The target is a bacterial Imm33 domain-containing immunity protein.

Target sequence: MSTKSFKIAAENIKPLAPGRGACVATDMITVQGLPVRFMYREAPRDANDSGWAFFSGEETDDYVDDAKNLGVYDVNTIANYDPSIVDYLDAPVGSAFEKPAGNKKFVIAEED

Starting nanobody, numbered sequentially along its chain: EVQLLESGGGEVQPGGSLRLSCAASGFTISSYTMSWYRQAPGKQREWVSVIIENGTLYYAESVKGRFTISRDNAKNTLYLQMSSLRAEDTAVYYCTSSNFRGLGRSGWRAYWGQGTLVTVKP

Predicted starting complex, target first:
């Protein structure tokens, strides 16, 4: 039983992106309900790991350094929180995407 | 200083072949995820192919069976062998590397080359 107050109850999760394995996301998405505005795919840690990590874009370094602000989820769960990620989930390891201010679609992220 | 320098682009007839090269300096390519991206005129940049640190390969569906990514660790060089080229393959091709050092936006860094133009004549 989680102590977090998730925005979407587990029984309301629909199969938008099933069978894609596990990912990391911050509480800004699952508890605060902010959209995903930054995401990347790194090498999977094991066979159940998709390698995806999802962020609202508002997280500070201190926020993400605190493991209590993060969770491990099925990728499908995060797709329910923000369906705009679904079209990008086949991108390979090494991919990073960001959603520019005011845009509904992701673009390939660029380094500063 | 990290640098990625693409070469090997040019004009080619449909059905032709080209080999792109990306010479890397300032880091060891076998330690990073290395990728090819492309951008056609008026279109958004898209991934083409990836080789990760352990040698696992990925291809975009549109190029699968026609393009082959490889690397030569002794020369610190990434390659893209392109065959059966089509008009829709016309684009600037970019070599990239990805580095992951933690979580969040600051935990990710990428380097990009300047690009090399491939033109498949109609």
């Amino acid at each position: 039983m989680s102590t977090k107050s998730f925005k979407i109850a587990a029984e309301n999760i629909k199969p938008l992106a099933p069978g894609r394995g596990a990912c990391v996301a911050t509480d800004m998405i699952t508890v605060q309900g902010l959209p995903v505005r930054f995401m990347y795919r790194e090498a999977p840690r094991d066979a159940n790991d998709s390698g995806w990590a999802f962020f609202s874009g508002e997280e500070t370094d201190d926020y993400v350094d605190d493991a209590k602000n993060l969770g491990v989820y099925d990728v499908n769960t995060i797709a329910n929180y923000d369906p705009s990620i679904v079209d990008y989930l086949d991108a390979p390891v090494g991919s990073a995407f960001e959603k520019p201010a005011g845009n509904k679609k992701f673009v390939i992220a660029e380094e500063d | 200083e990290v640098q990625l320098l693409e070469s090997g682009g040019g004009e080619v007839q449909p059905g032709g072949s080209l080999r792109l090269s990306c010479a890397a300096s300032g880091f060891t390519i076998s330690s990073y995820t290395m990728s090819w991206y492309r951008q056609a005129p008026g279109k958004q940049r898209e991934w083409v192919s990836v080789i990760i640190e352990n040698g696992t390969l990925y291809y975009a569906e549109s190029v699968k069976g026609r393009f082959t990514i490889s690397r030569d660790n002794a020369k610190n060089t990434l390659y893209l062998q392109m065959s059966s080229l089509r008009a829709e393959d016309t684009a600037v091709y970019y070599c990239t590397s990805s580095n992951f050092r933690g979580l969040g936006r600051s935990g990710w860094r990428a380097y990009w080359g300047q690009g090399t133009l491939v033109t498949v004549k109609p």

Every structure and binding effect we discuss is predicted by computation, and none is measured in the laboratory.

## Candidate 1: Y111F

We begin in the binder's CDR3 loop, where Y111F removes the hydroxyl from a tyrosine that only grazes target Glu111. Predicted binding is essentially unchanged. The phenylalanine makes no lasting contact with the target, so the hydroxyl probably contributes little. The starting design remains our baseline, the best design so far and the one we compare against.

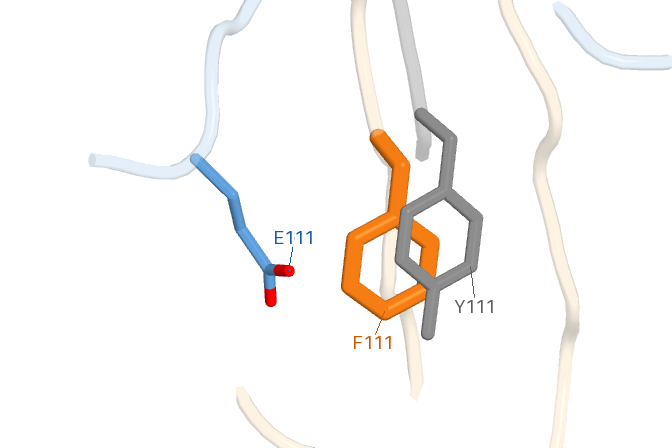
Y111F beside target Glu111, with the old side chain in gray, the new one in orange and target residues in blue. These views use one predicted model apiece and draw its polar contacts as dashes; only those that persist from model to model count as bonds in the text.

## Candidate 2: F100L/L103I/Y111P

Now take three CDR3 changes together, F100L/L103I/Y111P. Binder Phe100 rests against target Tyr40, Arg41, Glu42 and Gly94, Leu103 meets target Phe55, Val64 and Leu70, and Tyr111 brushes target Glu111.

Predicted binding is weaker, and we keep the baseline. The variant cannot be placed reliably on the target. Losing the aromatic ring may cost packing, or proline may distort the loop, but we cannot separate the three effects.

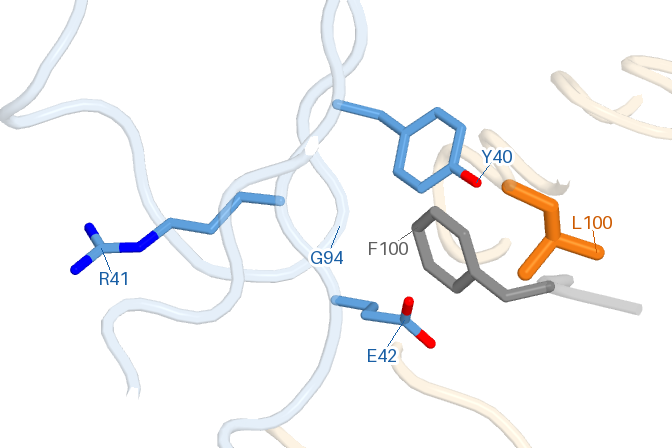
F100L with target Tyr40, Arg41, Glu42 and Gly94, the variant overlaid on the baseline pose.

## Candidate 3: G104W

G104W puts the largest side chain on a CDR3 glycine that lightly touches target Phe38, Tyr40, Phe55 and Val64. The result is a predicted loss, with no dependable binding arrangement. Those hydrophobic neighbors might seem good company for tryptophan, but the loop probably passes too close to leave it room. Glycine stays.

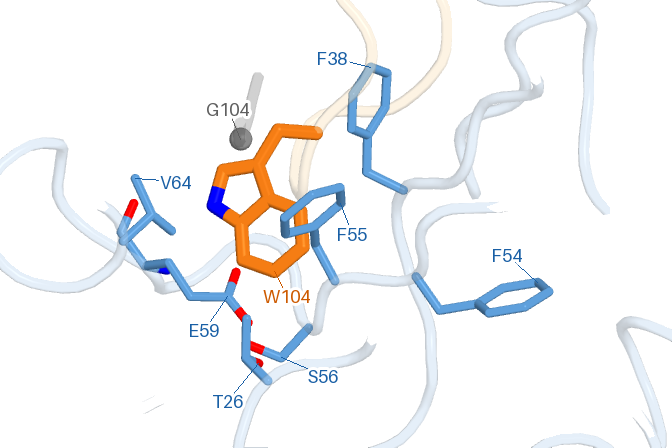
G104W overlaid on the baseline pose, among target residues including Phe38, Phe55 and Val64.

## Candidate 4: T33I

Over in CDR1, T33I replaces a threonine that lies against target Gly94. Predicted binding is much stronger, and this becomes the baseline.

Isoleucine keeps the Gly94 contact, while the backbone of binder Gly104 gains a hydrogen bond to target Tyr40. Isoleucine branches like threonine but is larger and nonpolar. It may cover the flat surface at the target glycine better and help CDR3 settle, though the local contacts alone do not explain so large an effect.

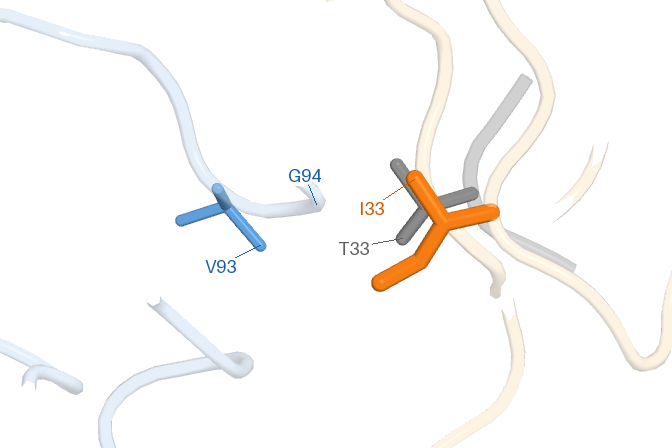
T33I beside target Val93 and Gly94.

## Candidate 5: V50L

Binder Val50, in CDR2, sits against target Pro92, and V50L lengthens it by one carbon. Predicted binding is sharply reduced. The model finds no convincing placement for this variant, which suggests that the space against the proline ring is too tight for leucine. We stay with valine.

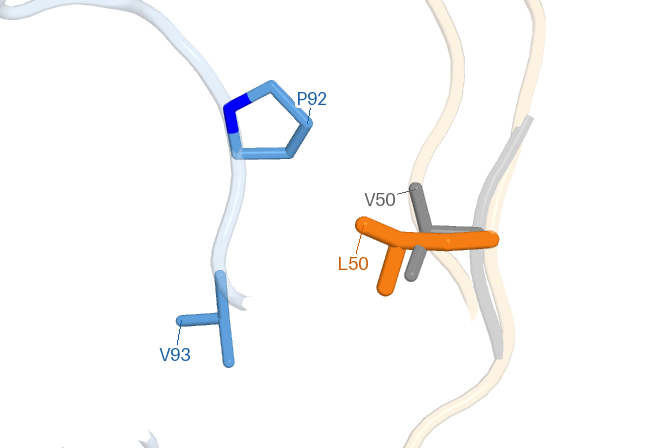
V50L near target Pro92 and Val93, superimposed on the baseline pose.

## Candidate 6: R105Y

R105Y replaces a CDR3 arginine that does two jobs, lying along target Phe38 and forming a salt bridge with target Glu98. This change is expected to reduce affinity. Tyrosine still meets Phe38, but the salt bridge is gone. A positive charge seems to matter beside this acidic part of the target, and the baseline keeps its arginine.

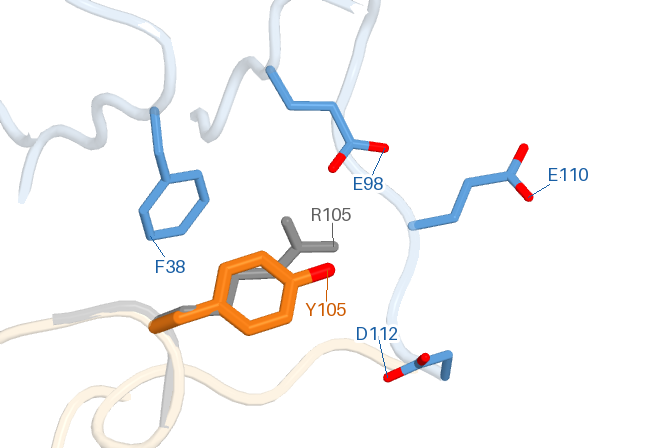
R105Y with target Phe38, Glu98, Glu110 and Asp112.

## Candidate 7: S98T

Binder Ser98, in CDR3, hydrogen-bonds to the backbone of target Gly94, and S98T adds a methyl group to it. Here we get a predicted gain, so Thr98 joins Ile33 in the baseline.

Notice that threonine only skims Gly94, without that hydrogen bond. Elsewhere, binder Arg109 gains a salt bridge with target Glu111. The benefit may therefore be indirect, with the branched side chain favoring a better loop shape.

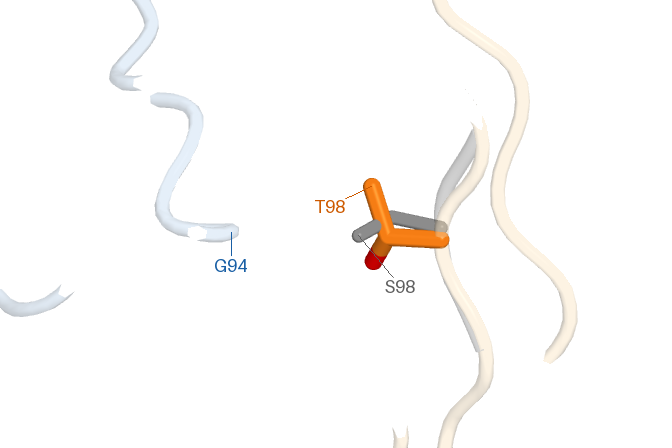
S98T next to target Gly94.

## Candidate 8: V50W

With V50W, we put a broad indole ring where the binder's valine meets target Pro92. The predicted loss is large, and no trustworthy complex emerges. Aromatic rings often stack well on proline, but binder Trp47 and Tyr58 already contact this one. As with leucine, crowding is the likely problem, and the baseline stands.

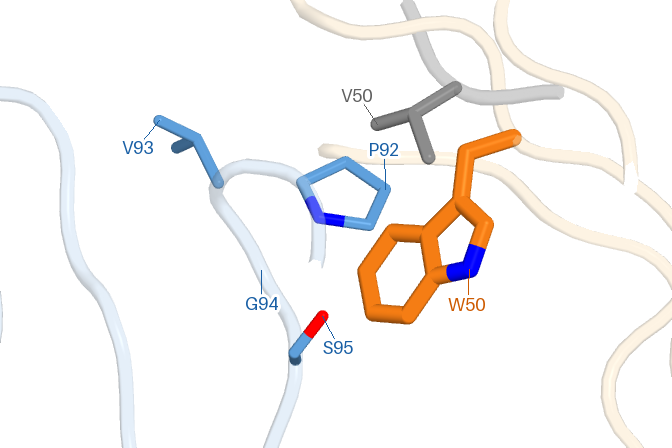
V50W with target Pro92, Val93, Gly94 and Ser95.

## Candidate 9: W108N

W108N exchanges a CDR3 tryptophan for a small polar residue. The tryptophan spreads across target Phe38, Tyr40, Ala96, Ala109, Glu110 and Glu111. Predicted binding is reduced. Asparagine holds no consistent contact, and the binder takes up a different pose. We can infer that a large ring here helps seat the loop, and Trp108 stays.

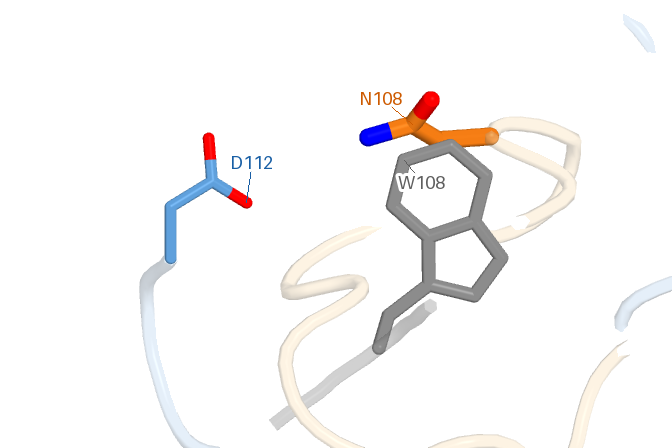
W108N near target Asp112, with the baseline binder overlaid on the variant's pose.

## Candidate 10: I52V/L103I/R109K

Consider three conservative changes, I52V/L103I/R109K. In the baseline, Ile52 of CDR2 touches target Val93. In CDR3, Leu103 touches target Phe55, and Arg109 has its salt bridge with target Glu111. Together, the changes are expected to enhance affinity, and all three go forward.

Val52 keeps the Val93 contact, Ile103 reaches target Val64 as well as Phe55, and Lys109 hardly engages Glu111. Two other links disappear: the salt bridge from binder Arg45 to target Glu110, and the hydrogen bond from the backbone of binder Gly102 to target Tyr40. A better hydrophobic fit may outweigh these polar losses, but no single change can take the credit.

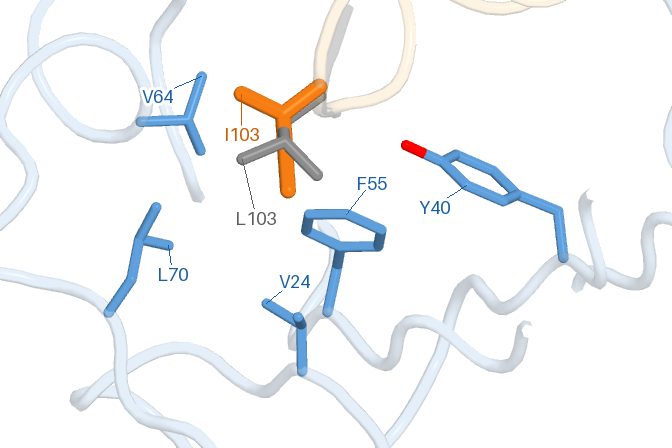
L103I among target Val24, Tyr40, Phe55, Val64 and Leu70.

## Candidate 11: G102Y

G102Y adds an aromatic ring to a CDR3 glycine that now makes only glancing contact with target Tyr40. Predicted binding is far weaker, and the binder's position becomes uncertain. The loop may need a backbone turn that glycine allows, or there may be no space for the ring. We leave this change behind.

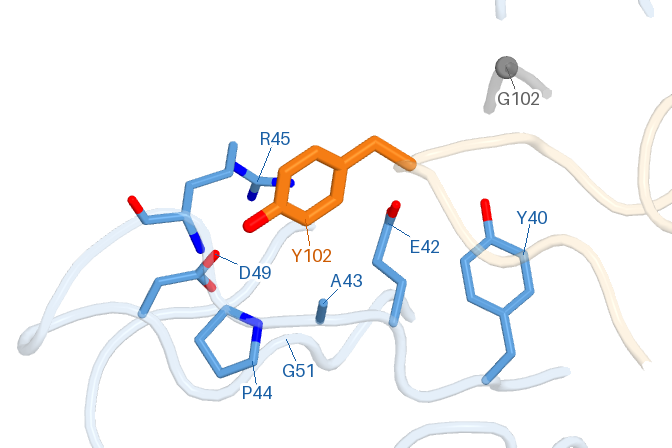
G102Y superimposed on the baseline pose, near target residues including Tyr40, Glu42 and Pro44.

## Candidate 12: T98I/N99S/W108F

T98I/N99S/W108F lies entirely within CDR3. Thr98 skims target Gly94, Asn99 has no regular partner on the target, and Trp108 covers the broad patch around target Phe38 and Tyr40. Predicted binding is about the same, so the baseline holds.

Phe108 retains target Phe38, Ala96, Ala109 and Glu111 but gives up Tyr40 and Glu110. Meanwhile, Ile98 settles against Gly94, and binder Lys109 gains packing and a salt bridge with target Glu111. A smaller aromatic seems acceptable at 108 in this combination, though the added contacts could be hiding a cost.

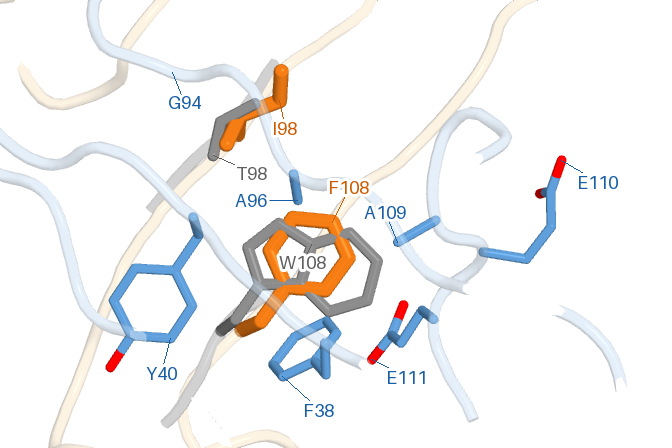
W108F and T98I with target Phe38, Tyr40, Gly94, Ala96, Ala109, Glu110 and Glu111.

## Candidate 13: V52W/R105N/A110R

Next comes V52W/R105N/A110R. Binder Val52 contacts target Val93. Binder Arg105 lies on target Phe38, pairs with Glu98 and Asp112, and hydrogen-bonds to the Glu110 backbone. Binder Ala110 uses its own backbone to hydrogen-bond to target Glu111.

We see a large predicted loss and keep the baseline. With no reliable structure to inspect, we can only suggest causes, such as too much bulk at 52 or the missing charge at 105.

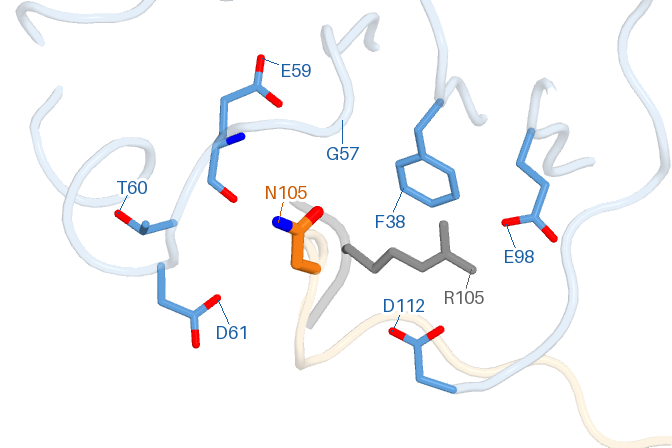
R105N overlaid on the baseline pose, with target residues including Phe38, Glu98 and Asp112.

## Candidate 14: V50I

V50I adds one carbon to the binder valine facing target Pro92, while preserving its branching next to the backbone. Predicted binding is weaker. Isoleucine still contacts Pro92, but binder Phe100 loses its contact with target Arg41, perhaps because the extra bulk nudges the binder. The penalty is milder than with leucine or tryptophan, yet all three point to a valine-sized space. Val50 remains.

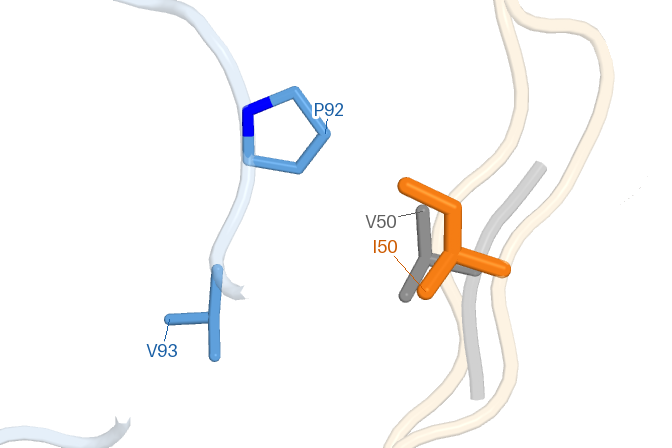
V50I beside target Pro92 and Val93.

## Candidate 15: F100Y

F100Y adds a hydroxyl to the CDR3 ring that rests on target Tyr40, Arg41, Glu42 and Gly94. The change is expected to reduce affinity, and we do not carry it forward.

Tyrosine keeps Tyr40 and Glu42 and hydrogen-bonds to the Arg41 backbone, but it no longer packs against Arg41 or Gly94. Binder Ile103 also picks up target Leu70. The new interactions apparently fail to repay the lost packing and the cost of taking the hydroxyl out of water.

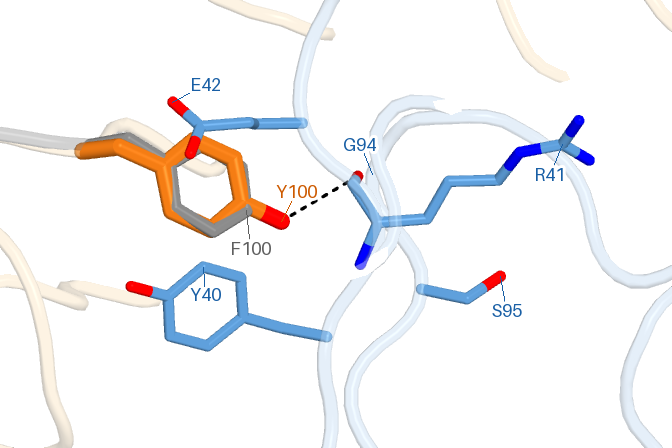
F100Y with target Tyr40, Arg41, Glu42, Gly94 and Ser95.

## Candidate 16: I103L/R105I/K109H

I103L/R105I/K109H alters three CDR3 residues. Ile103 contacts target Phe55 and Val64, Arg105 engages target Phe38, Glu98, Asp112 and the Glu110 backbone, and Lys109 brushes target Glu111. The outcome is a predicted loss, leaving the baseline in place.

Leu103 meets target Phe55 and Leu70, and His109 finds no stable partner. Ile105 touches target Phe38, Phe55 and Gly57 but makes none of arginine's polar bonds. In the binder framework, Arg45 regains its salt bridge with target Glu110, and Trp112 contacts that glutamate too, while binder Ala110 loses its hydrogen bond to target Glu111. Losing Arg105 is a plausible cause, given R105Y, but it is not isolated here.

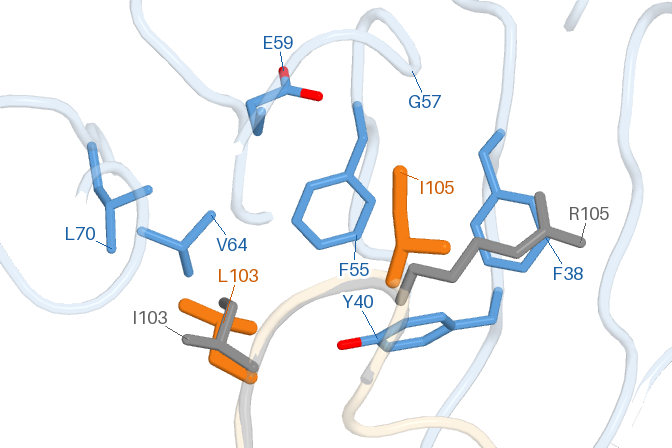
I103L and R105I among target residues including Phe38, Phe55, Gly57, Val64 and Leu70.

## Candidate 17: Y58A/F100W/R105N

Y58A/F100W/R105N trims the CDR2 tyrosine covering target Pro92 and Val93, enlarges the ring on target Tyr40, Arg41, Glu42 and Gly94, and replaces the arginine paired with target Glu98 and Asp112. Predicted binding is greatly reduced, and the model cannot settle on a complex. Disturbing three contact areas at once is probably too much, though each change's share is unknown. None is kept.

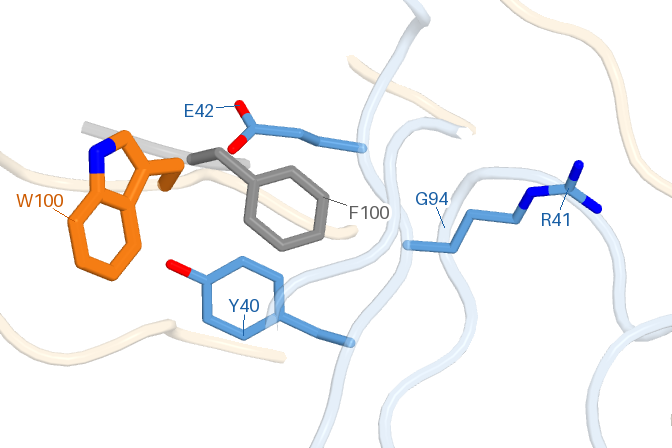
F100W superimposed on the baseline pose, with target Tyr40, Arg41, Glu42 and Gly94.

## Candidate 18: G104M

G104M gives a flexible hydrophobic side chain to the CDR3 glycine whose backbone hydrogen-bonds to target Tyr40. Predicted binding is much weaker, with no well-defined placement, so glycine stays. Tryptophan and methionine both bring predicted losses here, suggesting that the loop relies on glycine's small size or backbone freedom.

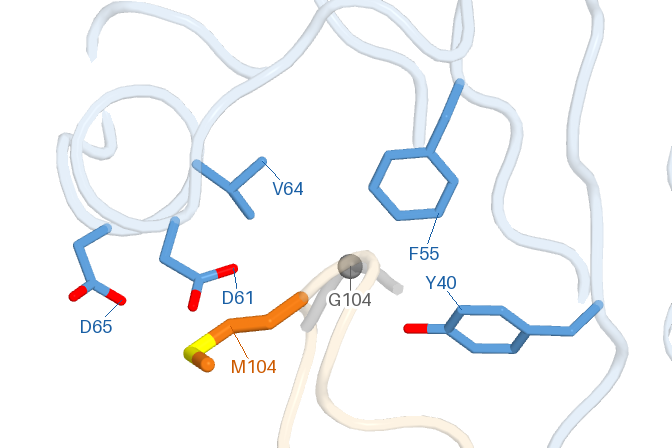
G104M with target Tyr40, Phe55, Asp61, Val64 and Asp65.

## What the predictions favor

The best design overall is candidate 10, which carries T33I/I52V/S98T/L103I/R109K relative to the start. Its predicted binding is much stronger than the starting design's, and its interface is modelled with confidence.

Final sequence: EVQLLESGGGEVQPGGSLRLSCAASGFTISSYIMSWYRQAPGKQREWVSVIVENGTLYYAESVKGRFTISRDNAKNTLYLQMSSLRAEDTAVYYCTSTNFRGIGRSGWKAYWGQGTLVTVKP

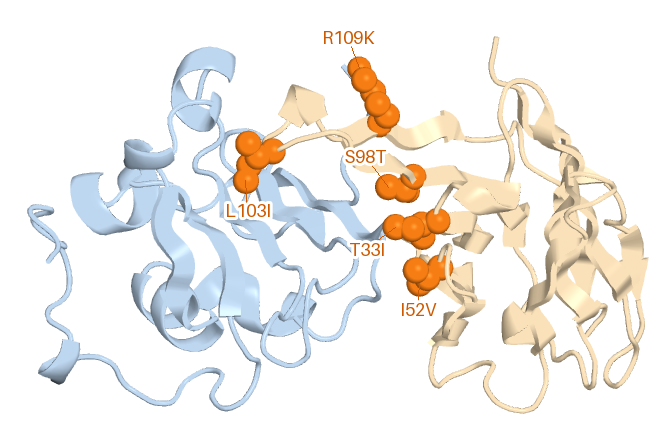
The whole final complex, with the target in pale blue, the binder in pale orange and side chains that differ from the start as orange spheres.

So what does this target want? Along its Pro92, Val93 and Gly94, the predictions favor closely fitted hydrophobic side chains: binder Ile33, Val50 and Val52, alongside the rings of Trp47 and Tyr58. Binder framework residues Tyr37, Arg45 and Trp112 gather around target Ile108, although no candidate tests them.

In the binder's CDR3, the predictions favor threonine at 98, phenylalanine at 100, and a branched hydrophobic residue at 103 facing target Phe55 and Val64. Position 108 calls for an aromatic ring, and 105 for an arginine that can lie on target Phe38 while reaching the nearby acidic side chains. Hydrogen bonds complete the modelled interface, from binder Ser106 to target Asp61 and from the backbones of binder Gly104 and Ala110 to target Tyr40 and Glu111, respectively.

The predictions argue against anything larger than valine at binder position 50, bulky replacements for the glycines at 102 and 104, a hydroxyl on the ring at 100, a small polar residue at 108, and giving up the positive charge at 105.